Engineer: This site asks a binder to satisfy the backbone hydrogen bonds of an exposed strand while covering the nonpolar side chains around it. The target is coenzyme PQQ synthesis protein D (PqqD) from Terriglobus.

Target sequence: MLKNMAIEIRGDSVIRRAEGWLSAWVGEELVMMSADTGTCISLSPTGGRTWELLETPRQLDSLVDELVHEYGATDDEVRTDVLTFLERLQKEGGITVGESTAA

Starting minibinder: SRHDFFSFYVFDIEELEEAEEDEEEEDETEALYRGLKRFLLENLNVSEEEFEEYAEDLYILLREFLEARNQ

Structure prediction before any mutation:
């Protein structure tokens, strides 16, 4: 029996903020702080905007689409960069990734 | 790849505390606020004017942070 919990981030994967993080903008940086671990993260404006969009859970495709429209970059560039960012943020415990049961 | 689009900087709360040698008995929130201000001005491209504009929100954040850690 395989209990495969390796969650590959797909276009329909649901990205959600993890619990225990507090945040506030300071200038163009969003500062996040984990009360559980003491880890702090300063995000560039695009990372901070992504965090804002995750105030509600979102599919990866939704995040990419918003960022493409907001910043005028290509889908491929944004998707690649967002995935790298989300993997790093997940490693720090900032988000969780779930699977969508839709379609 | 262009590193600026989604860059982020990770640090630990302990890096903020080393700057408090002159203060004997301040509110913990105030001490952490000063440490964070110093850290951001020295290590991230945040001007003092930018910091001051967001100071109230940041102070509230730090108070909530300390309350959560002290549970």
């Amino acid at each position: 029996m395989l209990k495969n919990m390796a969650i590959e981030i797909r276009g329909d994967s649901v990205i959600r903020r993890a619990e225990g993080w507090l945040s506030a903008w300071v200038g163009e940086e969003l500062v996040m702080m984990s009360a559980d671990t003491g880890t702090c993260i300063s995000l560039s404006p695009t990372g901070g905007r992504t965090w804002e969009l995750l105030e509600t859970p979102r599919q990866l495709d939704s995040l990419v689409d918003e960022l493409v429209h907001e910043y005028g970059a290509t889908d491929d560039e944004v998707r690649t960069d967002v995935l790298t960012f989300l993997e790093r943020l997940q490693k720090e415990g900032g988000i969780t990734v779930g699977e969508s049961t839709a379609a | 790849s262009r590193h600026d689009f989604f860059s982020f900087y990770v640090f630990d709360i302990e890096e903020l505390e080393e700057a408090e040698e002159d203060e004997e008995e301040e509110d913990e929130t105030e001490a952490l606020y000063r440490g964070l201000k110093r850290f951001l001005l020295e290590n991230l491209n945040v001007s003092e004017e930018e910091f001051e504009e967001y100071a109230e929100d940041l102070y509230i954040l730090l108070r909530e942070f300390l309350e959560a850690r002290n549970q």

How do they meet?

Analyst: Every structure and outcome here comes from computation, not measurement. The binder's strand pairs with target C40 and S42, the loop before it lies against the target's helices, and binder helices 2 and 3 cover the target's sheet. Each trial is compared with the best design so far, called the reference.

Engineer: Would D12R/L61H leave the binder binding any differently from the starting reference?

Analyst: Yes, far more weakly, by prediction. Binder L61, in helix 3, covers target L22, S23, A24 and M33, whereas binder D12 only grazes target G38. The variant has no reliable placement, so its contacts are unknown. Polar histidine may suit that greasy patch poorly, but the charge reversal could also contribute.

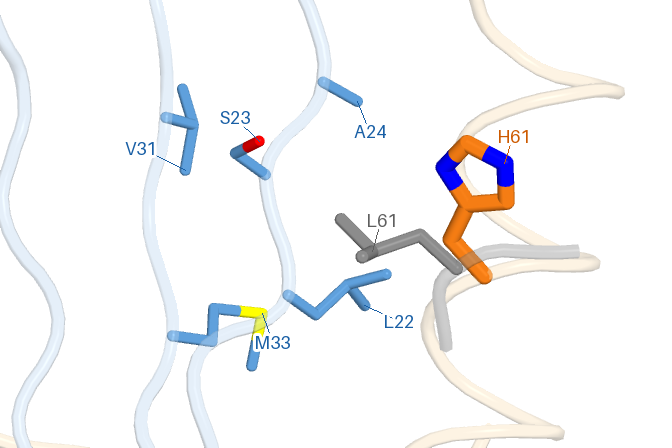
Binder edit L61H, with the old side chain gray, the new one orange, and target L22, A24 and M33 blue. Throughout, dashed lines are the polar contacts of just the one model drawn; the text goes by what most predictions agree on, which may be fewer bonds.

Engineer: Is F5K/E50R likely to make the binder stickier toward the target?

Analyst: No, predicted binding is about unchanged. In the binder's loop, K5 loses the ring's packing against target T46 and Y71 but keeps the backbone hydrogen bonds. In helix 3, binder R50 leaves target G27. New packing elsewhere, including binder F8 against target L89 and E92, may compensate.

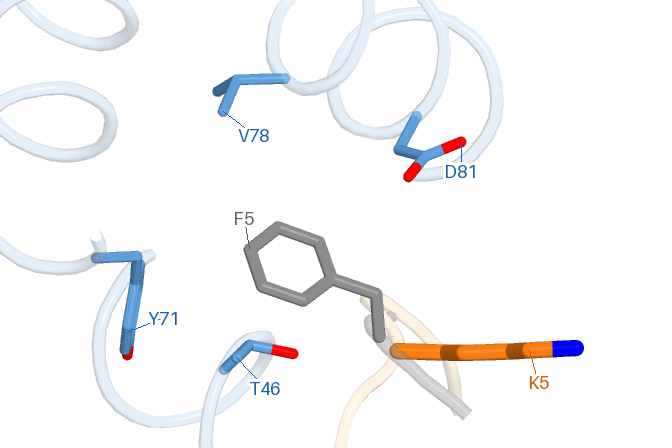
Binder edit F5K beside target T46, Y71, V78 and D81.

Engineer: Can E50T be regarded as beneficial for engaging the target?

Analyst: Yes, it is predicted to help, and it enters the reference. Binder E50 rests on target G27, which the shorter threonine merely brushes, while binder F5 gains contact with target D81. These contacts don't clearly explain the gain, and removing the acid brought no net benefit in the previous trial.

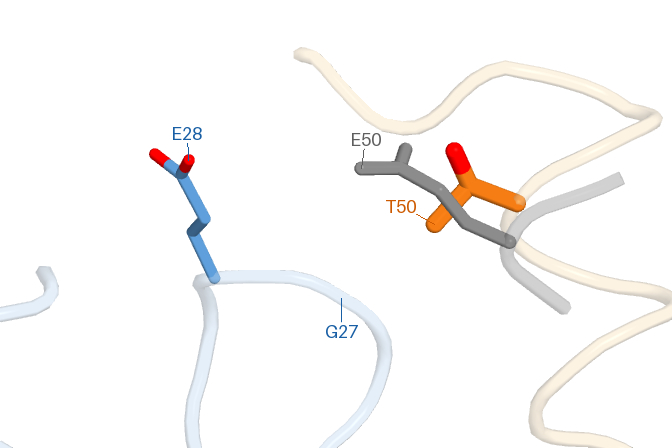
Binder edit E50T beside target G27 and E28.

Engineer: Is this binder improved by L40H/L61S?

Analyst: It appears not; modelled binding worsens greatly. Binder L40, in helix 2, lies against target V26, which histidine hardly reaches. Binder S61 loses target S23 and M33 and only skims L22 and A24. Both edits trade nonpolar coverage for polar groups, a plausible cost that can't be assigned to either alone.

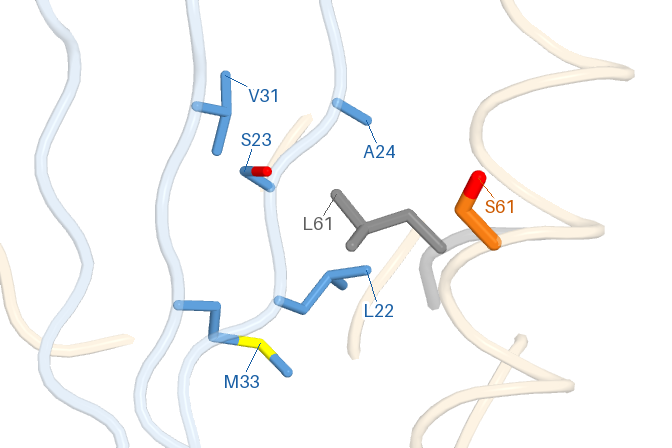
Binder edit L61S beside target L22, S23, A24 and M33.

Engineer: Is binding preserved in the L16F/D57Y variant?

Analyst: No, it is predicted to fall sharply. Binder L16, in helix 1, lightly touches target M33, as binder D57, in helix 3, does target A24. The larger rings may not fit, but with no dependable structure for this complex, that remains a guess.

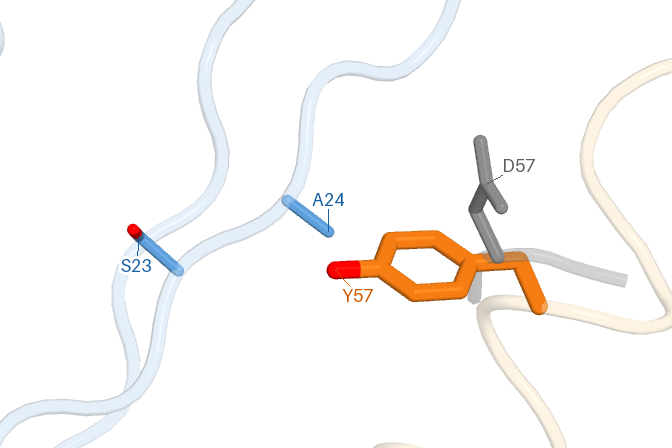
Binder edit D57Y beside target S23 and A24.

Engineer: Claim: the F65N/A68I variant binds better than the reference. Agree or disagree?

Analyst: Disagree; it is expected to bind far worse. Binder F65, late in helix 3, spans target M33, S34 and A35. Asparagine hydrogen-bonds to the backbone of target S34 but gives up M33. Binder I68 settles against target A35, while binder R69 loses its hydrogen bond there. The new contacts apparently cannot repay those losses.

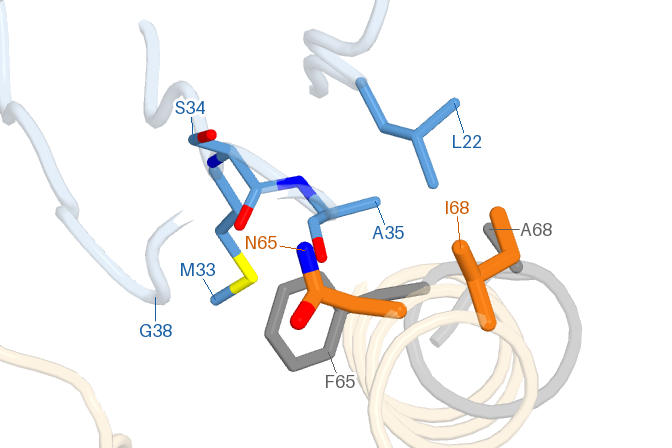
Binder edits F65N/A68I beside target M33, S34 and A35.

Engineer: Would L61F/R69Y make any difference to binding?

Analyst: Yes, it is predicted to be stronger, and both edits join the reference. Binder F61 covers the same target residues as leucine, with a broader nonpolar face. Binder Y69 gives up arginine's hydrogen bond but lies across target A35 and G38. Binder F8 also gains contacts, including a backbone hydrogen bond with target R88. Fuller aromatic coverage may be the reason, though neither edit is isolated.

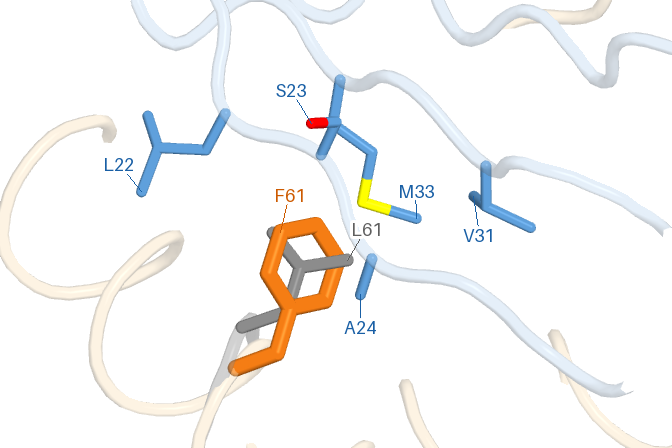
Binder edit L61F beside target L22, S23, A24 and M33.

Engineer: Is L58Y likely to make the binder stickier?

Analyst: No, the prediction is much less sticky. Binder L58, in helix 3, sits on target V26, and tyrosine reaches target A24 as well. The added contact doesn't explain the loss; perhaps the ring crowds the interface or buries its hydroxyl without a partner.

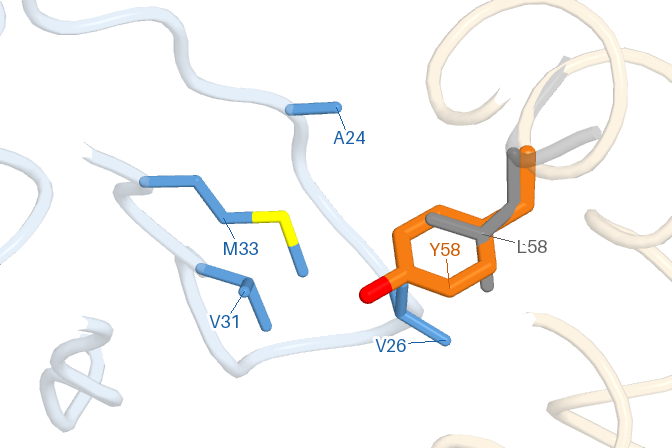
Binder edit L58Y beside target A24, V26, V31 and M33.

Engineer: Can Y54F/L62F be regarded as beneficial?

Analyst: No, it is computed to be detrimental. Both helix 3 positions keep their partners: binder F54 meets target W25, V26 and G27, and binder F62 meets target M33. Binder L36 shifts from target M33 to V31. Added bulk or the missing hydroxyl could matter, but the contacts leave the cause open.

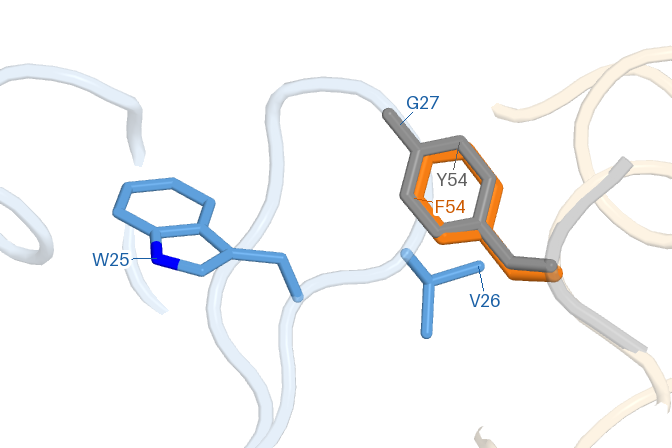
Binder edit Y54F beside target W25, V26 and G27.

Engineer: Is the binder improved by F6K/F11M?

Analyst: It appears so in the predictions, and both edits enter the reference. Binder F6 fills a pocket formed by target T46, G47, D81, V82 and F85, whereas K6 only grazes target S44 and R88. The loop rearranges, however: binder F5 takes over the pocket, and binder H3 meets target T46 and Y71 and hydrogen-bonds to D81. On the strand, binder M11 keeps the backbone pairing with target C40 but loses I41. The shifted loop may account for the gain, though methionine's share is unknown.

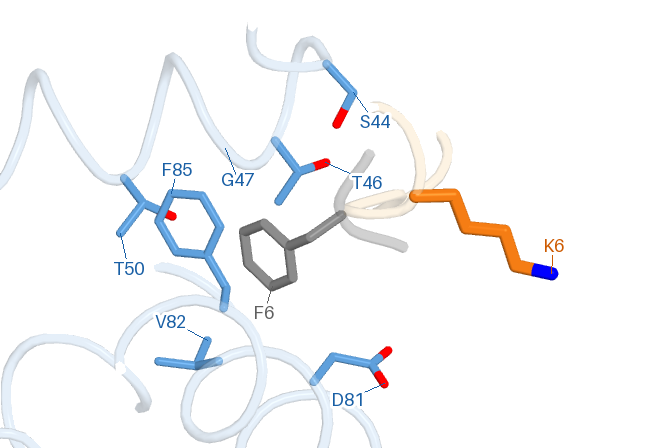
Binder edit F6K beside target S44, T46, D81, V82 and F85.

Engineer: Is binding preserved with I13N?

Analyst: No, predicted binding is greatly reduced. Binder I13, in helix 1, both rests on target G38 and makes a backbone hydrogen bond with it. Asparagine loses that bond and only skims target T37 and G38. The branched nonpolar side chain probably helps hold the backbone in position.

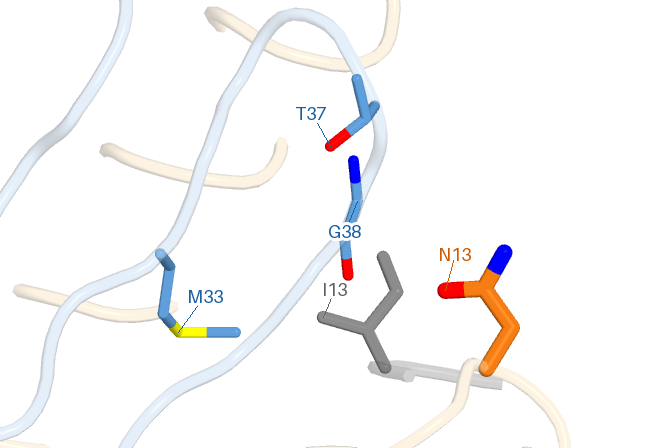
Binder edit I13N beside target M33, T37 and G38.

Engineer: Claim: the K6W variant is a better binder than the reference. Agree or disagree?

Analyst: Disagree; it is modelled as about equal. Binder W6 occupies the pocket by target V82 and F85, and binder R2 forms a salt bridge with target D81. But binder H3 loses target T46, Y71 and D81, so one workable loop arrangement seems to replace another. The reference keeps K6.

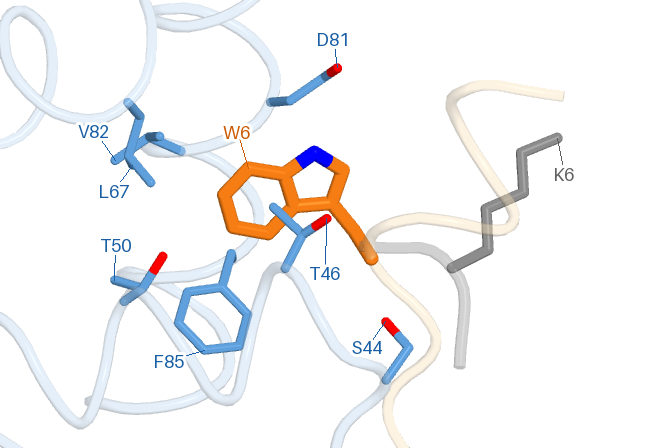
Binder edit K6W beside target T46, D81, V82 and F85.

Engineer: Would D57E leave binding any different?

Analyst: No, essentially no different, by prediction. Neither acid at this helix 3 position makes lasting contact with the target, so a slightly longer side chain of the same charge presumably has little to affect.

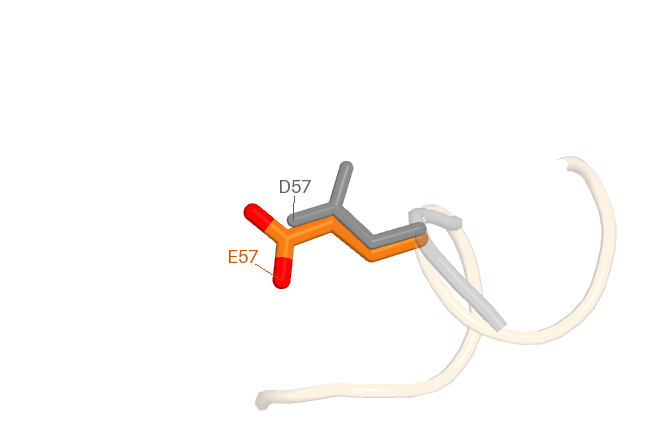
Binder edit D57E, with no target residue near enough to draw.

Engineer: Is S7G likely to make the binder stickier?

Analyst: No, binding is expected to stay about the same. Just before the strand, binder G7 loses serine's packing against target S44 but retains the backbone hydrogen bond. That suggests the main chain does the useful work here.

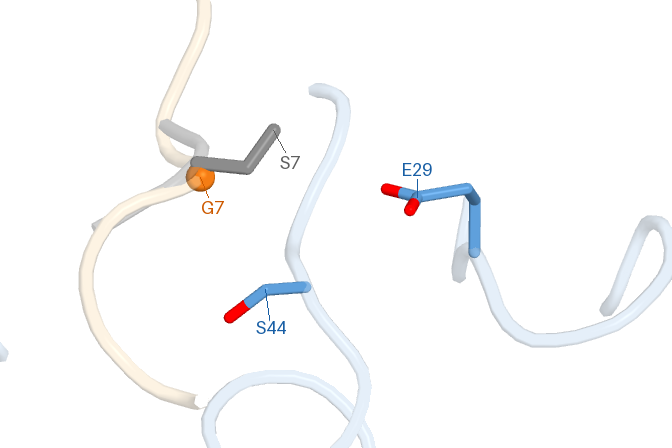
Binder edit S7G beside target E29 and S44.

Engineer: Can K6W/E20A be regarded as beneficial?

Analyst: No, it is inconsequential in the predictions. Binder W6 again takes the pocket by target V82 and F85, and the loop gains backbone hydrogen bonds, perhaps offset by the lost contacts of binder H3. Binder position 20, in another loop, has no stable target partner as either residue.

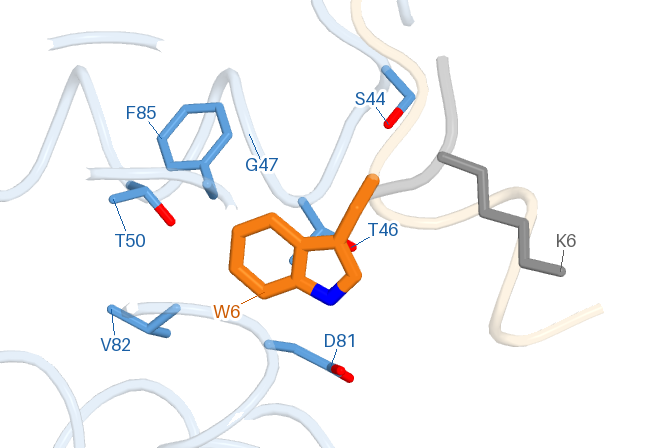
Binder edit K6W beside target S44, G47, V82 and F85.

Engineer: Is the binder improved by K6W/F8V?

Analyst: It appears not; computed binding hardly changes. Binder W6 fills the pocket as binder H3 loses its contacts. On the strand, binder V8 still meets target L43, F85 and R88, but loses target I41, L89 and the hydrogen bond to R88. A smaller nonpolar residue seems adequate, at least alongside tryptophan.

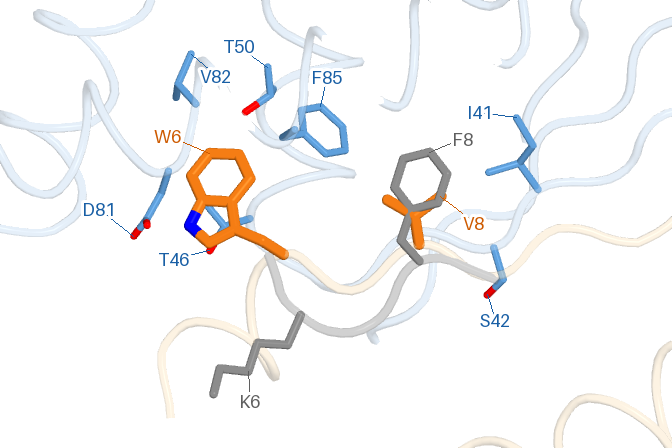
Binder edits K6W/F8V beside target I41, T46, V82 and F85.

Engineer: Which design comes out best overall?

Analyst: The one carrying F6K/F11M/E50T/L61F/R69Y. It is predicted to bind far better than the start, with a confidently modelled interface.

Final sequence: SRHDFKSFYVMDIEELEEAEEDEEEEDETEALYRGLKRFLLENLNVSEETFEEYAEDLYIFLREFLEAYNQ

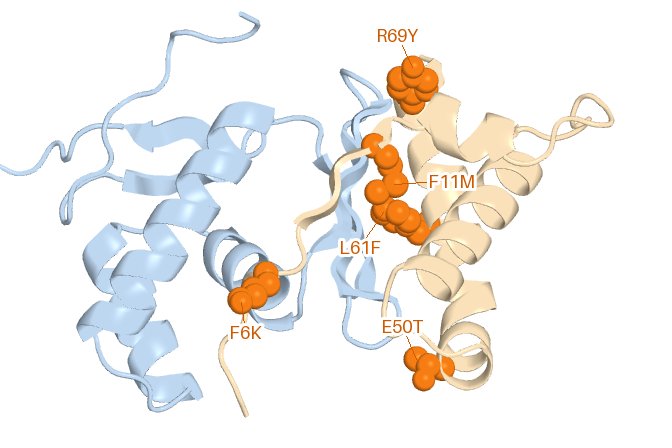
The final complex, with the target pale blue, the binder pale orange and side chains that differ from the start as orange spheres.

Engineer: What does this target want from a binder?

Analyst: The predictions favor backbone pairing from binder positions 7, 9, 11 and 13 to target S44, S42, C40 and G38, with isoleucine kept at binder 13. They favor an aromatic ring, from binder 5 or 6, in the pocket by target V82 and F85, and a nonpolar residue at binder 8.

Over target L22, V26, M33 and A35, they favor fitted nonpolar coverage: leucines at binder 40, 58 and 62, and aromatics at binder 54, 61, 65 and 69. Threonine is preferred to glutamate at binder 50. They argue against polar replacements at binder 13, 40, 61 and 65, and against added rings at binder 16, 57, 58 and 62, though among these warnings only those for 13 and 58 rest on single edits.